Single-residue changes in a nanobody modelled against an ABM domain-containing protein

The starting design was a 113-residue nanobody (VHH) that sat against a helical surface of its target, an ABM domain-containing protein from Gammaproteobacteria. All structures and effects on binding described here came from computation, not experiment.

Target sequence: MSYQLLVEFNVKPEKLADFVEIMQGAKSAIAGAAGCNGVQVLVSEDQPNKIVLSEHWATKEQHEDYAEAMRASGAMDKMAEFLQELPVSETFLIR

Starting nanobody: EVQLVESGGGVVQPGGSLRLSCVASRIISLFSDMAWYRQTPGNQRDWLATINPIGRTTYADSVKGRFTVSRDNAKNTVYLQMNSLRPEDTALYYCRDETHDYWGQGTLVTVSS

Modelled complex:
């Protein structure tokens, strides 16, 4: 079953340029992960510090495996320095 | 601004070992594919190994089994452990952020009796 995830980031204004570069890396890493069928970085036109990472996975398990590996790497702890609040995520079914 | 700094090069006898370090100055490299290359005089830079943000690695056939790439994300550092060194491993070794296309200045490794 196809699995769509949107992760919303509220980025500190002074960190925005660096965070966009982090998202280039995240996009590349996710695109190469087992089960990823697509990934996009979206920037809100009305709220420039609001960035959404859109991820399309073949299965929920494949996304969960990648997410756990990324958390275990320790890189996500460093990402918190860029954010005003914890990321907000929501999952969707594709019709 | 200096993005990547390699260290740990030096002179070693054949069969010896060295560990190279690459310290990234910006946190963005934690989310990058990081790689090691080497260059001998008169030749292009040769890819040796790549490690992605979650620690998955790939190696060139010429070094597989002898070299190991690793990363310590707490230190924003990538390592290249080189074992069973041979005279033909003598080269200038470069670290590269593959995702953002930044190169270090290189560290020299000389393998000589």
């Amino acid at each position: 079953m196809s699995y769509q995830l949107l992760v919303e980031f509220n980025v500190k204004p002074e960190k925005l340029a660096d965070f966009v570069e982090i998202m280039q890396g995240a996009k590349s890493a996710i695109a190469g992960a087992a089960g990823c069928n697509g990934v996009q970085v979206l920037v809100s036109e009305d709220q420039p510090n609001k960035i959404v990472l859109s991820e399309h996975w073949a299965t929920k398990e494949q996304h969960e495996d990648y997410a756990e590996a990324m958390r275990a790497s320790g890189a996500m702890d460093k990402m918190a320095e860029f954010l005003q609040e914890l990321p907000v995520s929501e999952t969707f079914l594709i019709r | 601004e200096v993005q990547l700094v390699e260290s740990g090069g030096g002179v070693v006898q054949p069969g010896g070992s060295l560990r190279l370090s690459c310290v990234a100055s910006r946190i963005i490299s934690l989310f990058s594919d990081m790689a090691w290359y080497r260059q001998t005089p008169g030749n292009q830079r040769d890819w040796l190994a790549t490690i992605n943000p979650i620690g998955r690695t790939t190696y060139a056939d010429s070094v597989k089994g002898r070299f190991t790439v690793s990363r310590d994300n707490a230190k924003n550092t990538v390592y290249l452990q080189m074992n069973s060194l041979r005279p033909e491993d003598t080269a200038l070794y470069y670290c590269r952020d593959e995702t953002h296309d930044y190169w270090g200045q290189g560290t020299l490794v000389t393998v000589s009796s």

Residues are numbered sequentially along each chain, not by an antibody scheme, and belong to the nanobody unless marked as the target's. CDR1 supplied much of the interface. Arg26 formed salt bridges with target Asp18 and Glu21, and Ile28 lay against target Asp18, Glu21 and Ile22. Ile27 met target Phe82, Leu30 met target Lys78, and Phe31 sat among target Ile22, Gly25, Ala75 and Met79. In CDR2, Pro53 touched target Ala29, while Ile54 covered target Tyr66, Ala69 and Met70. Framework Asn73 hydrogen-bonded to the backbone of target Ser73. In CDR3, His100 rested on target Glu21 and hydrogen-bonded to its backbone.

Each variant was made from, and compared with, the best design so far, called the template.

1. F31Y was predicted to weaken binding. Phe31 had occupied a nonpolar site formed by target Ile22, Gly25, Ala75 and Met79, whereas the tyrosine variant could not be placed reliably. Burying a hydroxyl without a hydrogen-bond partner is costly, which may explain the result. Phe31 was retained.

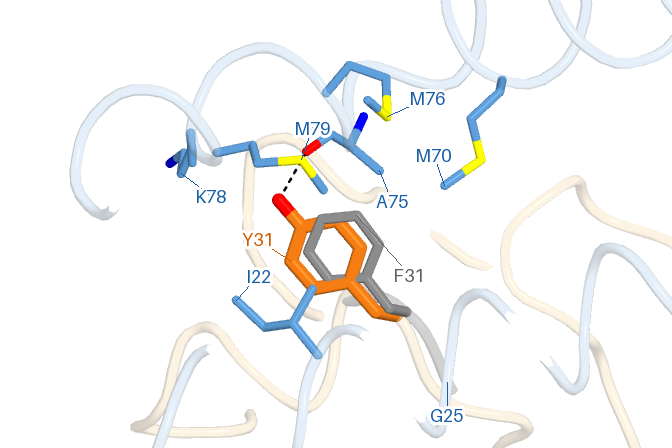
F31Y, with the old side chain in gray, the new one in orange and target residues, including Ile22, Gly25, Ala75 and Met79, in blue. Here and below, any dashes link polar atoms that lie close in one sampled model; the text goes by what most predictions agree on, which may be fewer bonds.

2. I54Y was predicted to be neutral. Tyrosine covered the same target residues as isoleucine (Tyr66, Ala69 and Met70), although Ile28 lost contact with target Ile22. This CDR2 position apparently had room for an aromatic ring but drew no net advantage from it, and the template was unchanged.

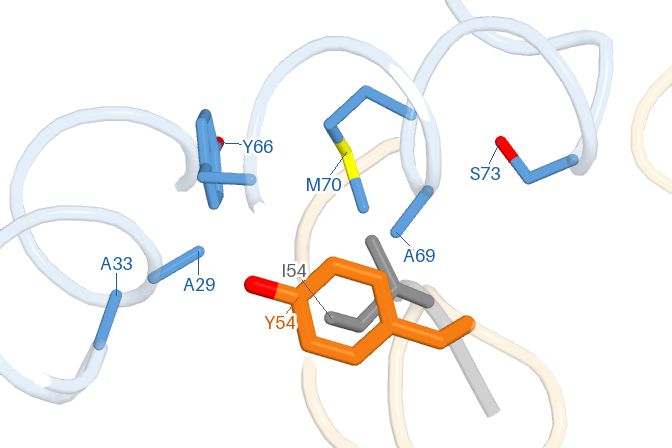
I54Y beside target Tyr66, Ala69 and Met70.

3. With H100N, the modelled interaction got much weaker. His100 had both lain against target Glu21 and bonded to its backbone, and no dependable arrangement emerged with asparagine. Asparagine can also donate a hydrogen bond, but it may have lacked the reach and flat contact surface of the imidazole ring.

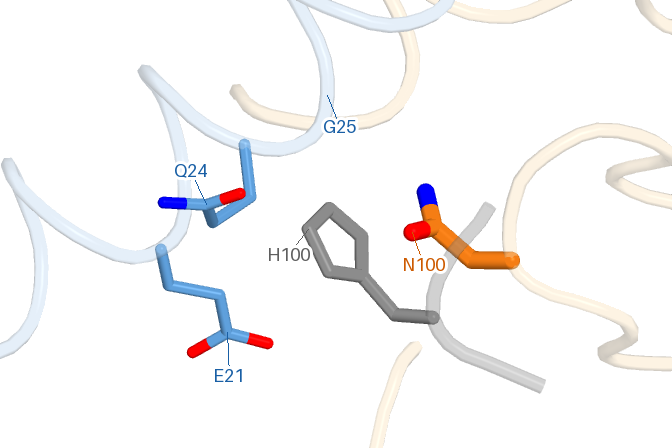
H100N near target Glu21, Gln24 and Gly25.

4. The H100Y variant was predicted to bind worse. Its placement was uncertain, so no new contacts could be compared with those of histidine. Tyrosine keeps a ring but carries its polar group farther out, plausibly too far for the bond to the backbone of target Glu21. His100 stayed in the template.

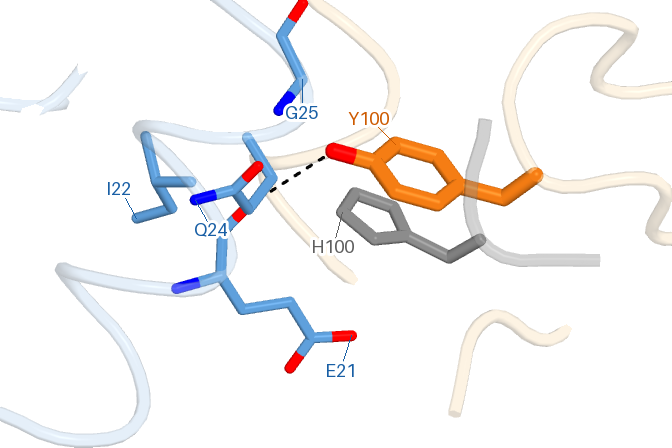
H100Y near target Glu21, Ile22, Gln24 and Gly25.

5. R26K was predicted to be beneficial. Arginine had formed salt bridges with target Asp18 and Glu21, whereas lysine paired only with target Asp18. A positive charge thus remained beside the acidic patch, but the contacts did not explain why lysine was preferred. This variant became the template.

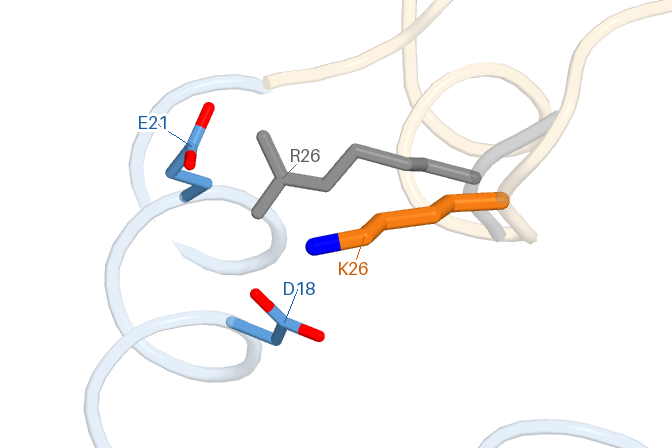
R26K with target Asp18 and Glu21.

6. T99V was predicted to strengthen binding greatly. In CDR3, Thr99 had only grazed target Gln24, Gly25 and Ser28, while valine settled against target Gln24 and Gly25. Valine has nearly the shape of threonine, with a methyl replacing the hydroxyl, and probably suited the helix surface left open by the glycine. The change was carried forward with Lys26.

The new template also had contacts absent at the start: Ile27 with target Lys78, Leu30 with target Ala75, Phe31 and Pro53 with target Met70, and a hydrogen bond from Tyr102 to target Glu21.

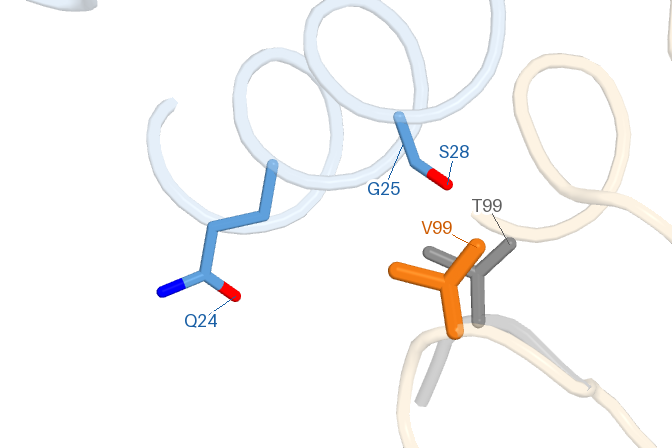
T99V beside target Gln24, Gly25 and Ser28.

7. I28V was predicted to be deleterious. Valine, shorter by a carbon, still met target Asp18 and Glu21 but no longer reached target Ile22, and Ile54 lost target Tyr66. Phe31 gained contacts with target Gly25, Ala26 and Met76, but these apparently did not make up for the lost hydrophobic packing.

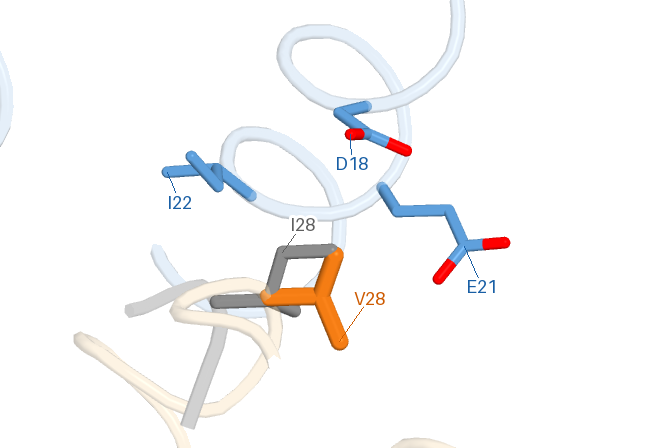
I28V with target Asp18, Glu21 and Ile22.

8. The K26E variant was predicted to bind far worse. The salt bridge to target Asp18 disappeared, glutamate found no lasting partner, and Leu30 lost contact with target Ala75. Reversing the charge probably turned attraction to the acidic patch into repulsion.

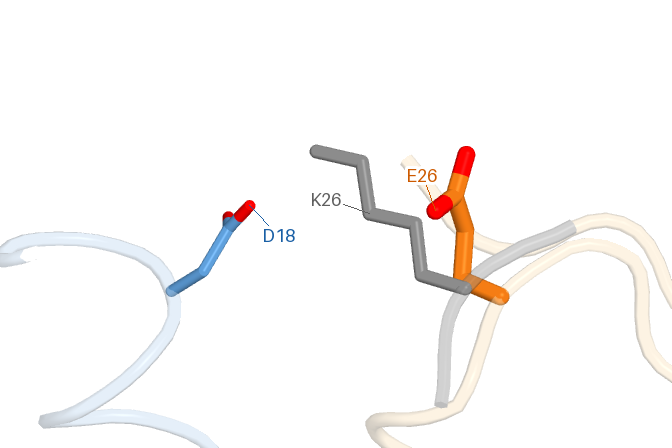
K26E with target Asp18.

9. I54N was predicted to weaken binding substantially. Isoleucine had spanned target Tyr66, Ala69 and Met70, but asparagine touched only the alanine, and Phe31 also lost target Met70. A small polar amide was likely a poor match for the aromatic and thioether side chains of this patch.

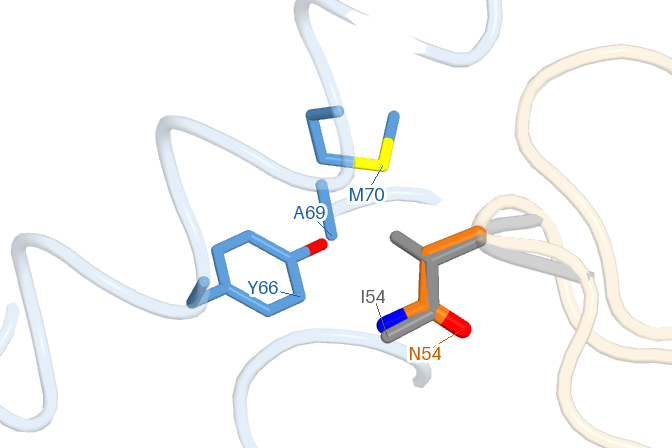
I54N beside target Tyr66, Ala69 and Met70.

10. With I54L, the modelled interaction got weaker. Leucine kept the contacts with target Tyr66, Ala69 and Met70, so the differences appeared elsewhere: Pro53 lost target Met70 and Leu30 lost target Ala75, while Phe31 gained target Gly25. Moving the branch point of the side chain may have shifted how the neighboring loops sat, even with size and hydrophobicity preserved. Ile54 was kept.

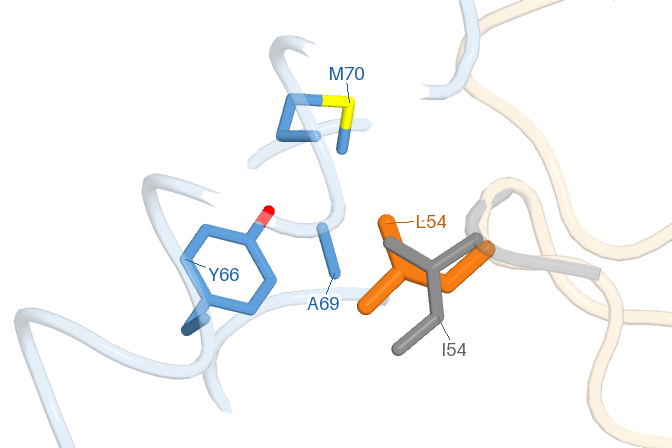
I54L beside target Tyr66, Ala69 and Met70.

11. The I28F variant was predicted to bind worse. Phenylalanine touched target Glu21 and Ile22 but gave up target Asp18. The Lys26 salt bridge, the contact of Ile27 with target Lys78 and the hydrogen bond from Tyr102 to target Glu21 were also lost, although His100 gained a hydrogen bond to that glutamate. The ring was probably too bulky for the surrounding contacts to stay in place.

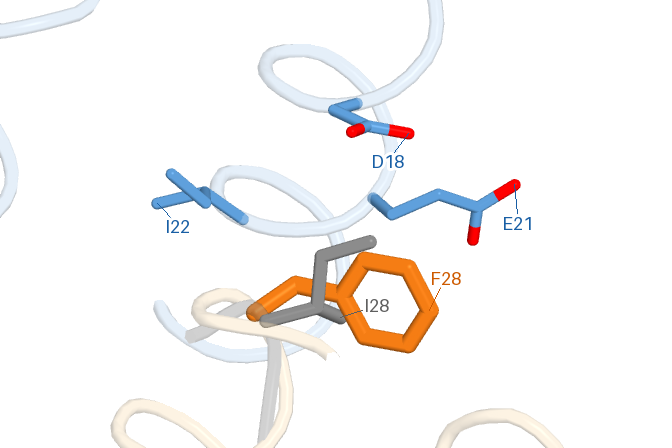
I28F with target Asp18, Glu21 and Ile22.

12. I27Y left predicted binding about the same. Like isoleucine, tyrosine lay against target Lys78 and Phe82. Leu30 gained target Met79 and Phe31 gained target Gly25 and Ala26, while Lys26 lost its salt bridge, Ile28 lost target Ile22 and Ile54 lost target Tyr66. The gains and losses seemed to cancel, and the change was not adopted.

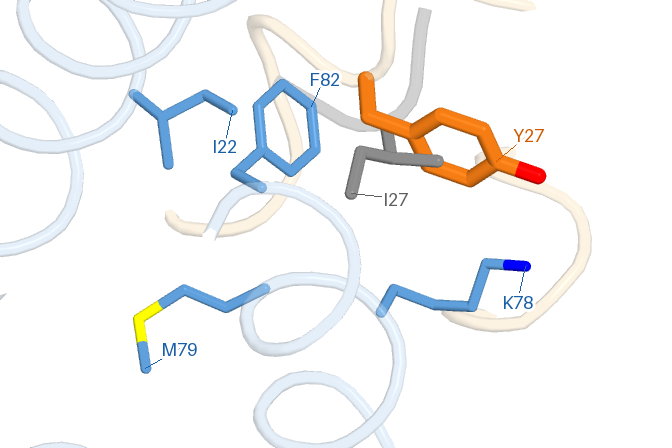
I27Y near target Ile22, Lys78, Met79 and Phe82.

13. S32F was predicted to be strongly deleterious. Ser32, in CDR1, had made only glancing contact with target Gly25, and the phenylalanine variant had no well-defined placement. Light contact need not mean free space, and the target helix may have passed too close to admit a ring.

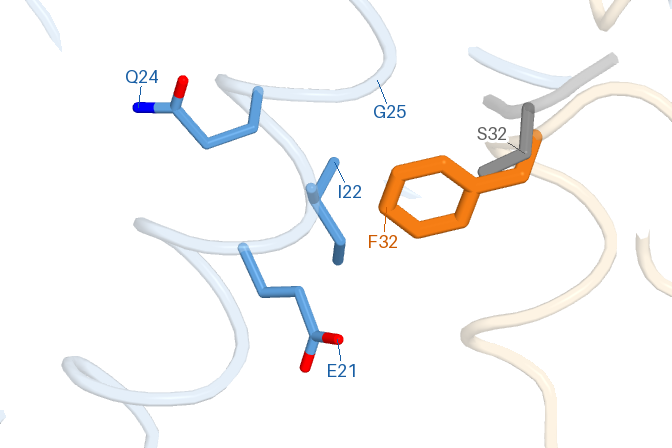
S32F near target Glu21, Ile22, Gln24 and Gly25.

14. With L30Y, the modelled interaction got far weaker. Tyrosine kept the contacts of leucine with target Ala75 and Lys78 and added hydrogen bonds to the backbone of target Ser73, Gly74 and Ala75, while Pro53 lost target Met70. These contacts did not account for so large a decline. Possibly the new bonds failed to repay the cost of desolvating and fitting the larger side chain.

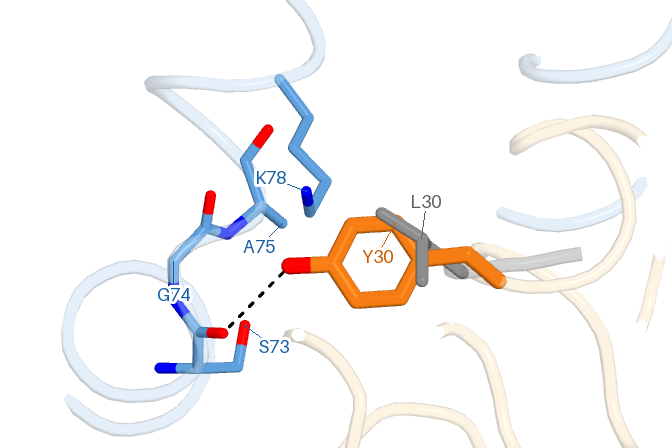
L30Y beside target Ser73, Gly74, Ala75 and Lys78.

15. F31Q was predicted to weaken binding sharply. Glutamine touched target Ile22, Gly25 and Ala26 and hydrogen-bonded to the backbone of target Ala75, but lacked the ring's contacts with target Met70 and Met79. Although Asn73 gained target Ala75, Lys26 lost its salt bridge, Ile28 lost target Ile22 and Leu30 lost target Lys78. Together with F31Y, this suggested that a wholly nonpolar ring here helped to seat CDR1.

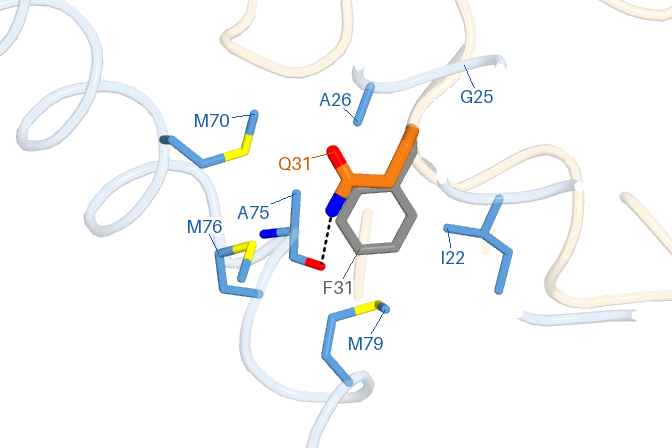
F31Q among target Ile22, Gly25, Ala26, Met70, Ala75 and Met79.

16. K26R, which restored the starting residue, was predicted to be highly deleterious. Arginine kept the salt bridge to target Asp18, but Leu30 lost target Ala75, and both Phe31 and Pro53 lost target Met70. The direction agreed with variant 5, now with Val99 present. Charge alone was therefore not enough, and the larger guanidinium group may have displaced packing elsewhere.

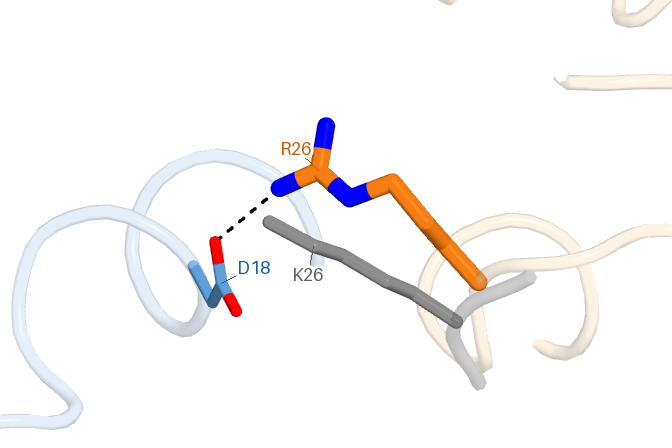
K26R with target Asp18.

17. The S32I variant was predicted to bind much worse. Serine had just brushed target Gly25, and no reliable bound arrangement was found with isoleucine. As with phenylalanine, crowding was a plausible cause, although loss of the serine hydroxyl could also have mattered. Ser32 was retained.

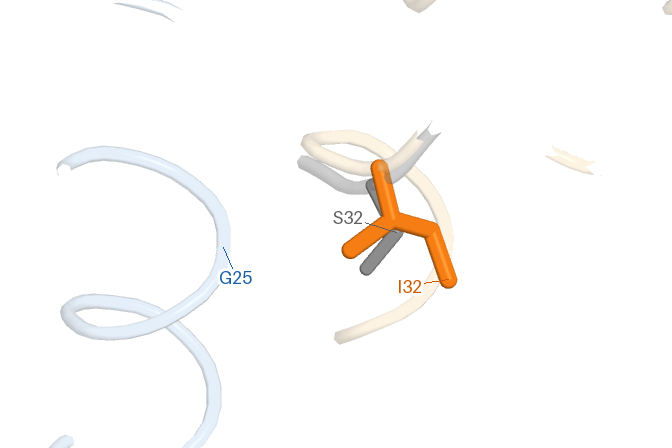
S32I with target Gly25.

The best design overall was variant 6, which carried R26K and T99V. It was predicted to bind far better than the starting design, and its interface was modelled with moderate confidence.

Final nanobody: EVQLVESGGGVVQPGGSLRLSCVASKIISLFSDMAWYRQTPGNQRDWLATINPIGRTTYADSVKGRFTVSRDNAKNTVYLQMNSLRPEDTALYYCRDEVHDYWGQGTLVTVSS

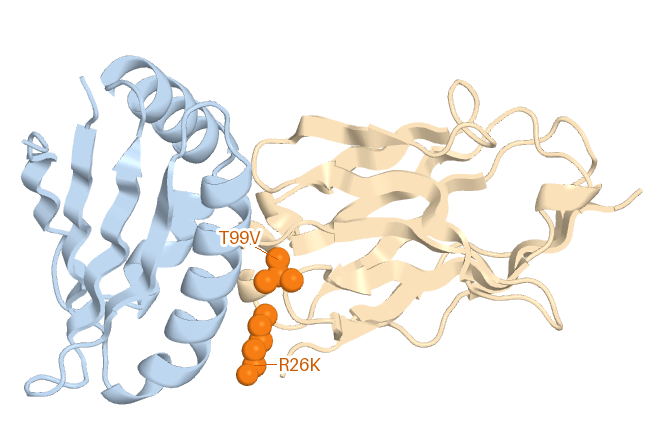
The whole final complex, with the target in pale blue, the nanobody in pale orange and the side chains changed by R26K and T99V as orange spheres.

The predictions favored a binder that covered the target's helices with closely fitted nonpolar side chains and placed a positive charge beside target Asp18, with lysine preferred to arginine at position 26. The hydrophobic interface was carried by Phe31 among target Ile22, Met70, Ala75 and Met79, by Ile28 reaching target Ile22, by Leu30 against target Ala75 and Lys78, and by Ile54 over target Tyr66, Ala69 and Met70. In CDR3, the models favored nonpolar Val99 against target Gln24 and Gly25, and His100 bonded to the backbone of target Glu21. Tyrosine was tolerated without gain at positions 27 and 54.

The predictions argued against a negative charge at position 26, polar amides at 31, 54 or 100, tyrosine at 30, 31 or 100, and bulky hydrophobic residues in place of Ser32. Even nonpolar replacements, valine or phenylalanine at 28 and leucine at 54, were disfavored, so this surface appeared to select for side-chain shape as well as chemistry.